Mutating an antibody Fv against the ICEBs1 excisionase

Target, the ICEBs1 excisionase from Bacillota: MVSTELFIKAAEIAKVMGKSKSYGYKIVRELNKELAQKGYMIVEGQTNRQYFYERFYGLIPAKGDD

Starting Fv: VH: QVQLQESGPGLVKPSETLSLTCTVSGGSISFRRHDWGWIRQPPGKGLEWIGSILHDGIANYNPSLKSRVTISVDTSKNQFSLKMNSMTAADTAVYYCARLRMVLDEGEPLDLLYYFDYWGQGTLVTVSS VL: QSALTQPPSVSGAPGQRVAISCTGSSANIGGGDAVHWYQQLPRTAPKLLIYGNNKRPSGVPDRFSGSQSGTSASLVITGLQPEDEADYFCQSYDFITSSLVFGTGTKVTVL

The two are predicted to dock like this:
């Protein structure tokens, strides 16, 4: 069985977006502010992997999207 | 096509609370791909973002206004609302609701885009005794 | 108090070219956040004109174009027409304040 990582680090986000590592940290900070409102545990320097890919329109082709 | 319409009182007394509602038609506020925002424009002046909300209640606020602003959503009525406490004359403005897109552009590098694609007509709120 | 700086006004005769600058900082435009533009005709709500620095929504004429470089962006109107007389606002995202920030606005006058 292979498990999917629950978290994504700022450096991986930066790589996905083709941006600087500093930009990746900005994204992590913004997403973690939202996740904290939902009661999620926040770990500095990383954020929820599924939330990152789902929150931004266009990162993952939407299933059944209009 | 999505349409947004602001409703609420046009006159508010100083120190009282503004309460506005935006009714969305032609689309669902429950659709997770869009945020819903409030923007204001004092007469003859520029635009100021107040805050935005996602369908599940996640809200983001302009830090300069955060202490007195609450945005909420009612998905059963396809509406979202603004409450702003402690109104003063400086808060006299046209208040707009708008749909906020939060998308990644497909280019290289991927750009994160935050922009308003549909706007309500606006409602003037005057703060006066 | 983050606002993007725009000239208060620009003017041109019909058929001419006008350009509107939008100047930010490393916290917003210079940090890689895209710039969007809105047209506000007299007594109307703003309308999306340009998004993602240089993309036009359906129905926006190709005489409107946008660009971004460094901490600044520009909206250019070629073939200026009387109906282009409006206020124009740029907008970006500021990562320091976690805020959507608008430009100070530019009134375009057609002579």
């Amino acid at each position: 069985m292979v498990s999917t990582e629950l978290f994504i680090k700022a450096a991986e986000i930066a790589k996905v977006m083709g941006k600087s590592k500093s930009y990746g940290y900005k994204i992590v900070r913004e997403l973690n502010k939202e996740l904290a409102q939902k009661g999620y545990m926040i770990v500095e320097g990383q954020t929820n992997r599924q939330y990152f890919y789902e929150r931004f329109y266009g990162l993952i082709p939407a299933k059944g999207d209009d | 096509q999505v349409q947004l319409q602001e409703s609420g009182p046009g006159l508010v007394k100083p120190s009282e609370t503004l309460s506005l509602t935006c009714t969305v038609s032609g689309g669902s506020i429950s659709f997770r791909r869009h945020d819903w925002g409030w923007i204001r424009q004092p007469p003859g002046k520029g635009l100021e973002w107040i805050g935005s909300i996602l369908h599940d209640g996640i809200a983001n606020y302009n830090p300069s206004l955060k202490s007195r602003v609450t945005i909420s959503v009612d998905t059963s009525k396809n509406q979202f609302s603004l409450k702003m406490n402690s109104m003063t004359a400086a808060d006299t403005a046209v208040y707009y609701c708008a749909r906020l897109r939060m998308v990644l552009d497909e280019g290289e590098p991927l750009d994160l885009l935050y922009y308003f694609d549909y706007w309500g007509q606006g409602t003037l709120v005057t703060v006066s005794s | 108090q983050s606002a993007l700086t725009q000239p208060p006004s620009v003017s041109g005769a019909p058929g001419q070219r006008v350009a509107i600058s939008c100047t930010g900082s490393s916290a917003n435009i210079g940090g890689g956040d895209a710039v969007h533009w809105y047209q506000q005709l007299p007594r109307t709500a703003p309308k999306l004109l340009i998004y993602g620095n240089n993309k036009r929504p359906s129905g926006v004429p190709d005489r409107f174009s946008g660009s971004q470089s460094g901490t600044s962006a520009s909206l250019v109107i070629t073939g200026l027409q009387p109906e282009d007389e409006a206020d124009y606002f740029c907008q970006s995202y500021d990562f320091i304040t976690s805020s959507l920030v608008f430009g100070t606005g530019t009134k375009v006058t057609v002579l």

The site spans helices and neighbouring loops of the target. Binder residues are labelled VH or VL and numbered sequentially along each chain; unlabelled residues belong to the target. CDR-H3 makes backbone hydrogen bonds with Met17 and Tyr57 and gathers hydrophobic side chains around Phe56. CDR-H1 and CDR-H2 meet Arg55, with CDR-H2 also reaching Glu34, Gln37 and Lys38, while CDR-L3 covers the helical stretch from Tyr23 to Lys33.

Nothing here is measured: all structures and effects on binding are a model's predictions. Each design is made from the running best, initially the starting Fv.

1. VH L104R with VL S98G is predicted to bind far worse. In the running best, VH Leu104 lies against Phe56 and Leu59, and VL Ser98 hydrogen-bonds to Glu30 and Lys33. The mutant has no reliable pose, but putting a charge in a hydrophobic patch and removing a hydroxyl are both plausible costs.

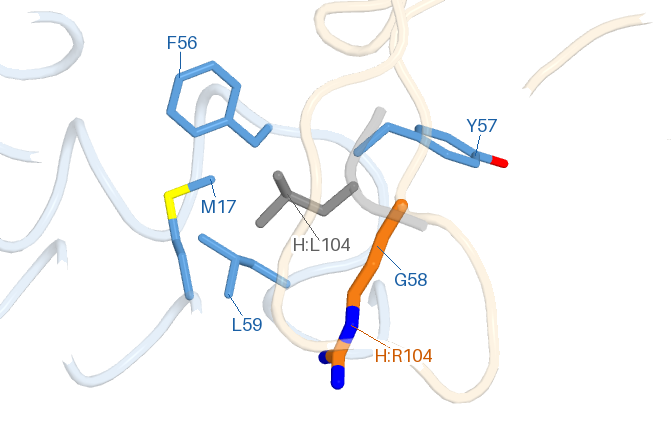
VH L104R overlaid on the earlier pose near Phe56, Tyr57 and Leu59, with the old side chain gray, the new one orange and target residues blue. Dashes in these pictures mark polar contacts in a single prediction; the description keeps to bonds found in a majority of the models.

2. VH E106D, VH L110I and VL I96S come out about level in the prediction. VH Ile110 keeps the leucine's backbone hydrogen bond and packing with Met17, and VH Asp106 gains a contact with Ile60. VL Ser96 loses a faint touch on Arg29, VL Phe95 loses its Ile27 contact and backbone bond to Arg29, and VH Val103 comes off Tyr57. With no net gain, the mutations are not kept.

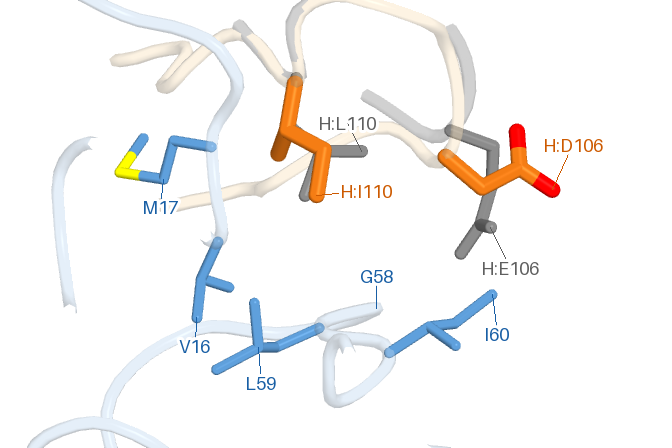
VH L110I and E106D with Val16, Met17, Leu59 and Ile60.

3. VH D35L, L54Q and D111R give what is expected to be a much weaker binder. VH Asp35 and Asp111 form salt bridges with Arg55 and Lys19 respectively, and VH Leu54 rests against Arg55. The new contacts are uncertain, but both acids are gone, and VH Arg111 may repel Lys19.

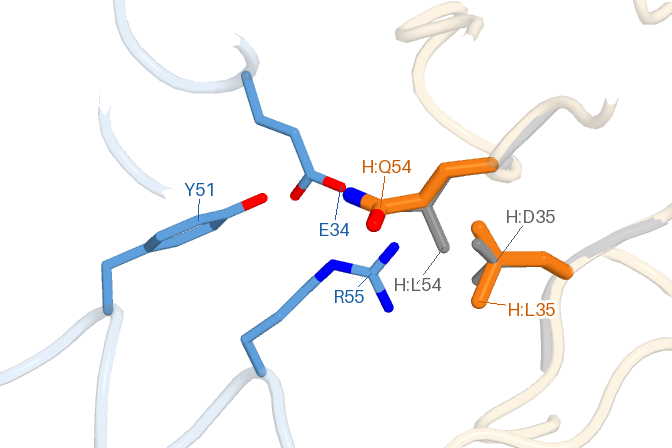
VH L54Q and D35L overlaid on the earlier pose, beside Glu34, Tyr51 and Arg55.

4. With VH D35S, VH L110N and VL F95M, the Fv is far less likely to bind, by the model, and cannot be placed with confidence. Serine cannot form the Arg55 salt bridge, and asparagine is a polar neighbour for Met17. Methionine may also be a poor substitute for the VL Phe95 ring, which nestles among Tyr23, Lys26, Ile27 and Glu30.

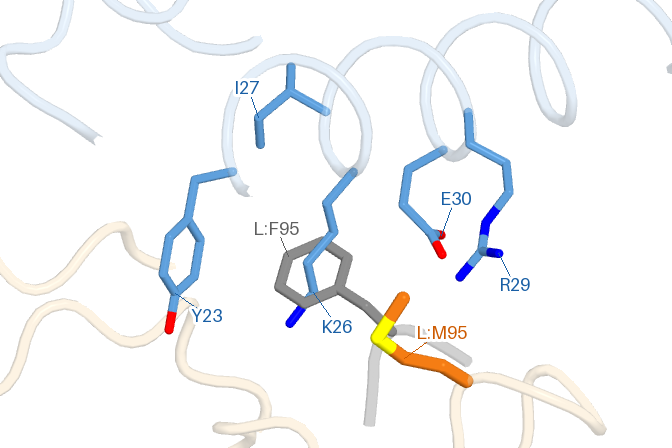
VL F95M among Tyr23, Lys26, Ile27, Arg29 and Glu30.

5. For VH F31D, L104M and D111R, the predicted effect is strongly negative. VH Phe31 only grazes Tyr57, so the charge reversal facing Lys19 is an easier suspect, though a more flexible side chain beside Phe56 could contribute. No dependable pose emerges to help separate them.

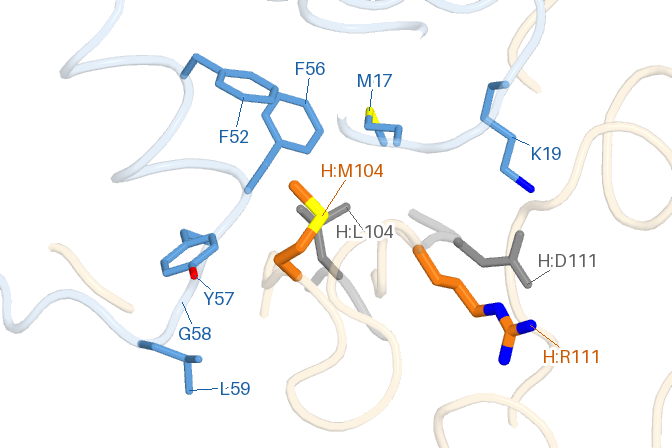
VH L104M and D111R with Lys19, Phe56, Tyr57 and Leu59.

6. VH L104P plus L110F comes out behind in the prediction. Both leucines make backbone hydrogen bonds, VH Leu104 with Tyr57 and VH Leu110 with Met17. Proline lacks an amide hydrogen and restricts the loop, while phenylalanine may crowd Met17. These are inferences, since the mutant's placement is unresolved.

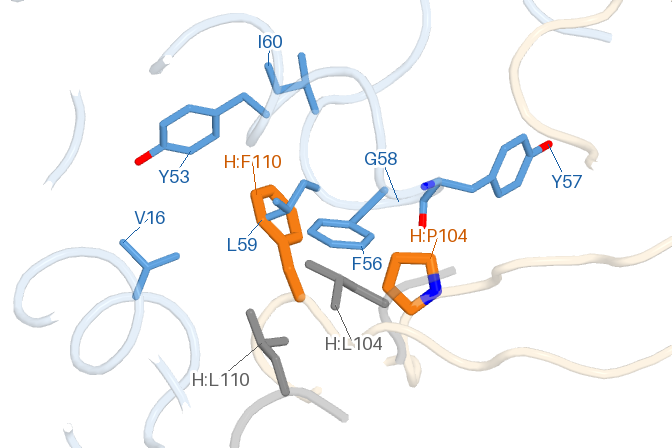
VH L110F and L104P overlaid on the earlier pose, near Val16, Phe56, Tyr57 and Leu59.

7. VH V103T, VL F95R and VL I96S are predicted to bind much worse, with no convincing pose. VH Val103 originally contacts Tyr57, and threonine adds polarity there. VL I96S was part of the neutral design 2, so suspicion falls more on exchanging the well-packed VL Phe95 ring for a positive charge near Lys26 and Arg29.

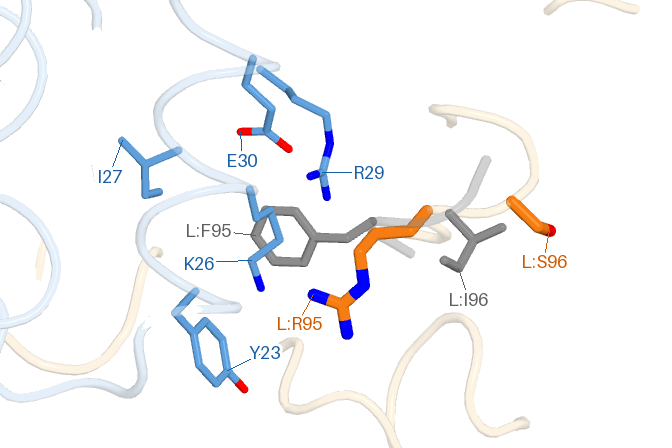
VL F95R and I96S beside Tyr23, Lys26, Ile27, Arg29 and Glu30.

8. Combining VH R33M, VH D111Y and VL D33Q leaves the design far behind in the prediction. VH Arg33 leans on Tyr57, whereas VL Asp33 hardly reaches Tyr23. The model offers no trustworthy replacement contacts, but tyrosine cannot supply the charge that pairs with Lys19, and methionine removes the positive group at VH 33.

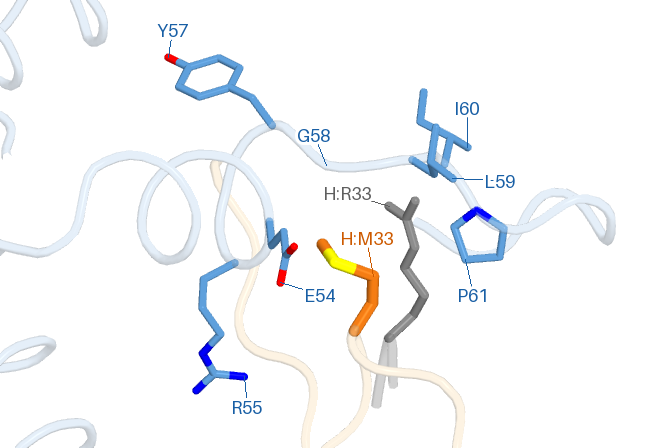
VH R33M with Glu54, Arg55, Tyr57 and nearby target residues.

9. VH L104F, VH D111N and VL G31K yield an expected weaker binder, whose pose is uncertain. Asparagine keeps roughly the shape of VH Asp111 without its charge for Lys19. Phenylalanine adds bulk near Phe56, and lysine brings a positive charge to a position that skims Tyr23 and Lys26. Any of these could matter.

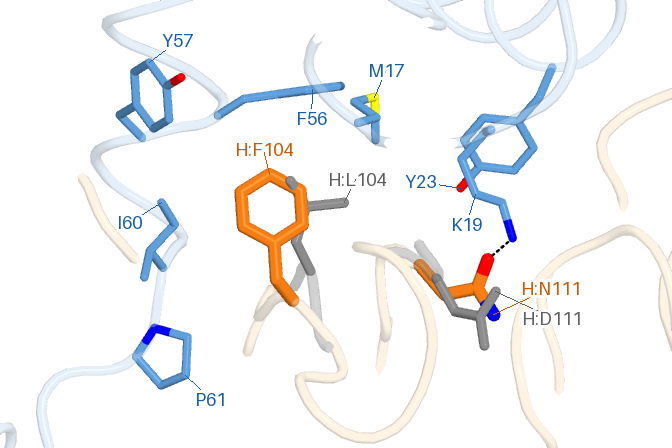
VH L104F and D111N with Met17, Lys19, Phe56 and Tyr57.

10. VH D35P with E106D is much less likely to bind, by the model. VH Glu106 has no stable target contact, and its mutation was tolerated in design 2. Although no clear pose results, that points toward VH Pro35, which removes the partner for Arg55 and may distort the backbone.

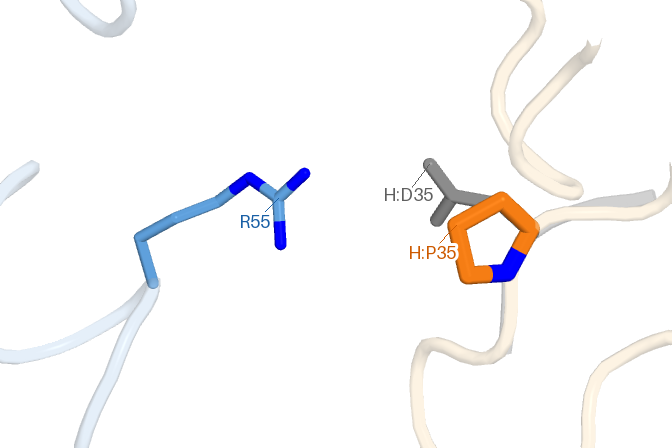
VH D35P beside Arg55.

11. The predicted effect of VH D35I, VH V103T and VL I96S is large and negative. Again the acid facing Arg55 goes, alongside changes near Tyr57 and Arg29, and the complex is poorly defined. The latter two mutations also occur in design 7, so VH D35I cannot take all the blame.

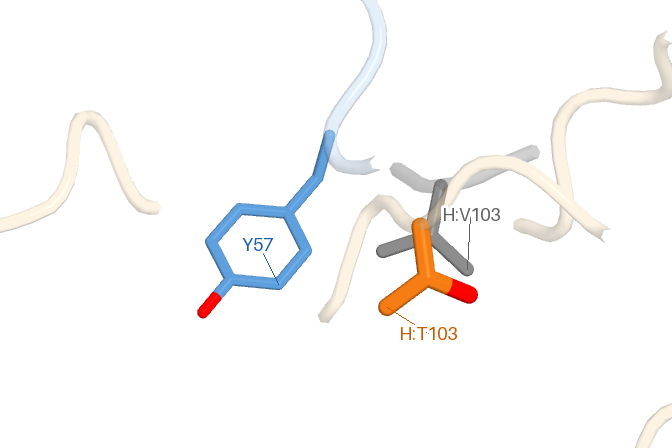
VH V103T overlaid on the earlier pose, next to Tyr57.

12. VH R33N, VH L112M and VL S26W come out far behind in the prediction. VH Arg33 and Leu112 sit against Tyr57 and Phe56 respectively, and VL Ser26 just brushes Lys26. Disturbed packing on the aromatic pair or a crowded tryptophan could explain it, but there is no firm pose to check.

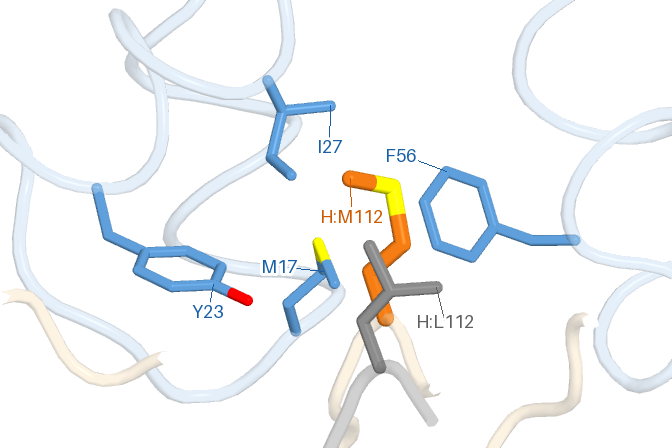
VH L112M among Met17, Tyr23, Ile27 and Phe56.

13. VH R32E with V103N is predicted to bind worse. VH Arg32 lies just within reach of Glu54, so glutamate there may be repelled, while asparagine puts a polar amide where valine met Tyr57. The mutant's own contacts cannot be assigned reliably.

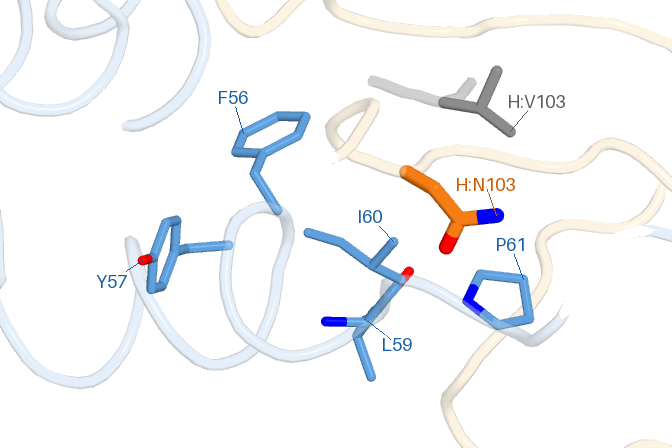
VH V103N with Phe56, Tyr57, Leu59 and Ile60.

14. VH R33L and P109L are expected to make a far weaker binder. Besides losing the charged side chain next to Tyr57, the design gives up a proline that fits against Gly18 and Lys19 and may hold CDR-H3 in shape. The model settles on no credible binding mode.

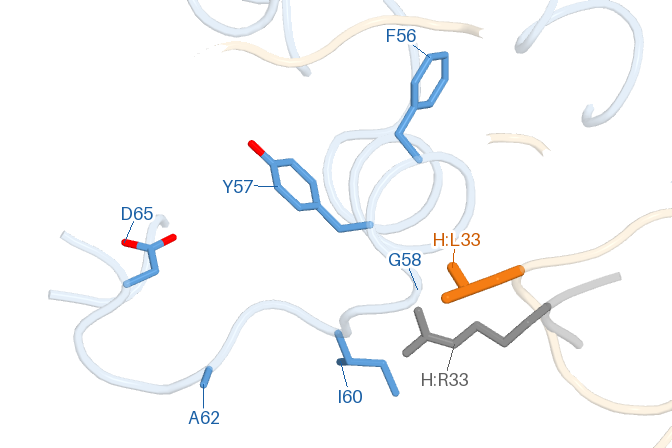
VH R33L near Phe56, Tyr57, Ile60 and Asp65.

15. With VH F31Y, I58P and L112I, binding is far less likely, by the model. VH Ile58 lies along Glu34 and Lys38, and proline could reshape that part of CDR-H2. Altered branching at VH 112 may fit Phe56 less well, while VH 31 has little contact to lose. The pose is again doubtful, and the starting Fv remains the running best.

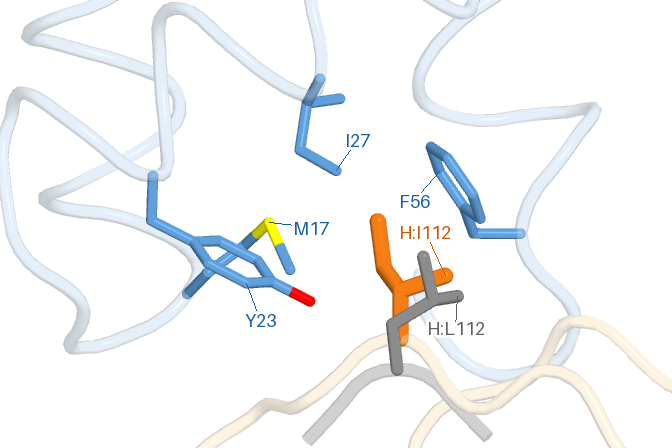
VH L112I among Met17, Tyr23, Ile27 and Phe56.

16. VH R33K with M102V comes out ahead in the prediction. VH Lys33 preserves both the positive charge and the Tyr57 contact. VH Val102 gives up methionine's contact with Arg55 but stays against Phe56 and keeps the backbone bond to Tyr57, and VH Phe31 now reaches Asp66. A beta-branched residue may favor the extended backbone that suits such pairing, though neither mutation is tested alone. Both are carried forward.

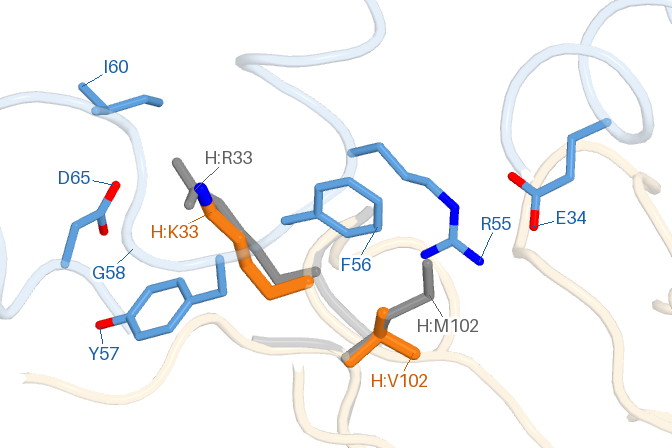
VH M102V and R33K with Arg55, Phe56 and Tyr57.

17. Adding VH H34Y, V103G and L104V gives a design predicted to bind better than the running best. VH Val104 retains the backbone bond to Tyr57 and the Leu59 contact, trading Phe56 for Gly58. VH Gly103 only brushes Phe56 and Tyr57, VH Tyr34 loses histidine's faint touch on Asp66, and VH Phe31 also leaves Asp66. Meanwhile VH Arg32 gains a salt bridge with Glu54. Smaller CDR-H3 side chains may let the loops settle differently, but the contacts do not show which mutation is responsible. All three are kept.

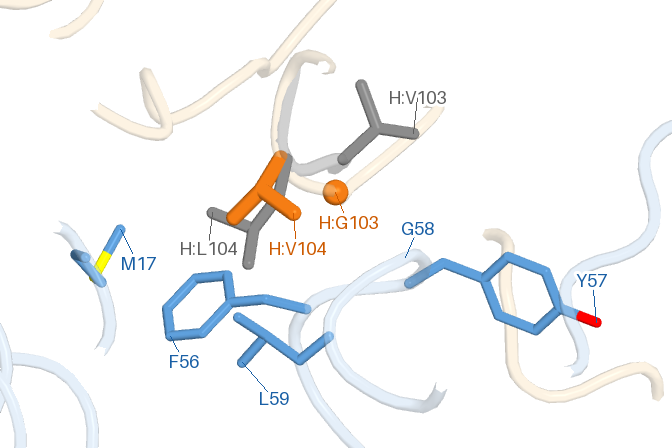
VH L104V and V103G with Phe56, Tyr57, Gly58 and Leu59.

Design 17 is the overall best, carrying VH R33K, H34Y, M102V, V103G and L104V with VL unchanged. It is predicted to bind far better than the starting Fv, although confidence in its modelled interface is only moderate.

Final Fv: VH: QVQLQESGPGLVKPSETLSLTCTVSGGSISFRKYDWGWIRQPPGKGLEWIGSILHDGIANYNPSLKSRVTISVDTSKNQFSLKMNSMTAADTAVYYCARLRVGVDEGEPLDLLYYFDYWGQGTLVTVSS VL: QSALTQPPSVSGAPGQRVAISCTGSSANIGGGDAVHWYQQLPRTAPKLLIYGNNKRPSGVPDRFSGSQSGTSASLVITGLQPEDEADYFCQSYDFITSSLVFGTGTKVTVL

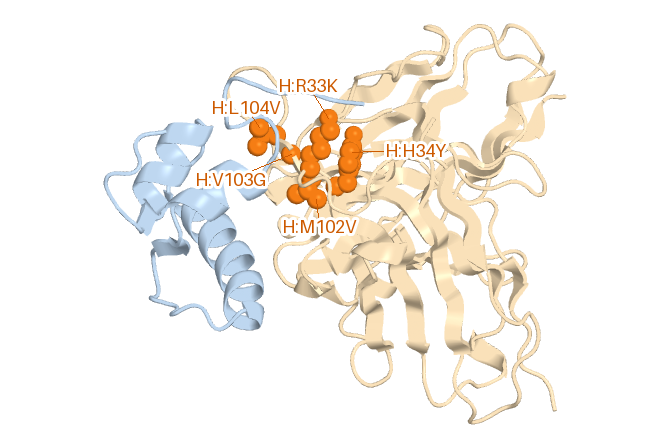
The whole final complex, with the target pale blue, the binder pale orange and side chains that differ from the start as orange spheres.

For this target, the predictions favor a CDR-H3 whose backbone pairs with Tyr57 through VH 102 and 104, and with Met17 through VH 110. The best combination has compact valines at VH 102 and 104 with glycine between them, so a side chain at VH 103 appears dispensable. Leucine or isoleucine serves at VH 110. VH Leu112 covers Phe56, VH Pro109 meets Gly18 and Lys19, and the long basic side chains of VH Lys33 and Arg101 lie against Tyr57.

Around that core, the predictions favor matched charges: VH Asp35 for Arg55, VH Asp111 for Lys19 and VH Arg32 for Glu54. The starting salt bridge from VH Asp56 to Lys38 is absent from the final interface. On the helices, the favored design keeps aromatic VL Phe95 and aliphatic VH Leu54 and Ile58, with hydrogen bonds from VH Asn60 to Glu34 and from VL Tyr93 and Ser98 to Glu30.

The predictions disfavor designs that remove the acid at VH 35 or 111, neutralize VH 33, replace VL Phe95, put a long or bulky residue at VH 104, or introduce proline at contact positions. Every design changes several residues at once, so these are patterns across combinations, and the effect of each single mutation remains an inference.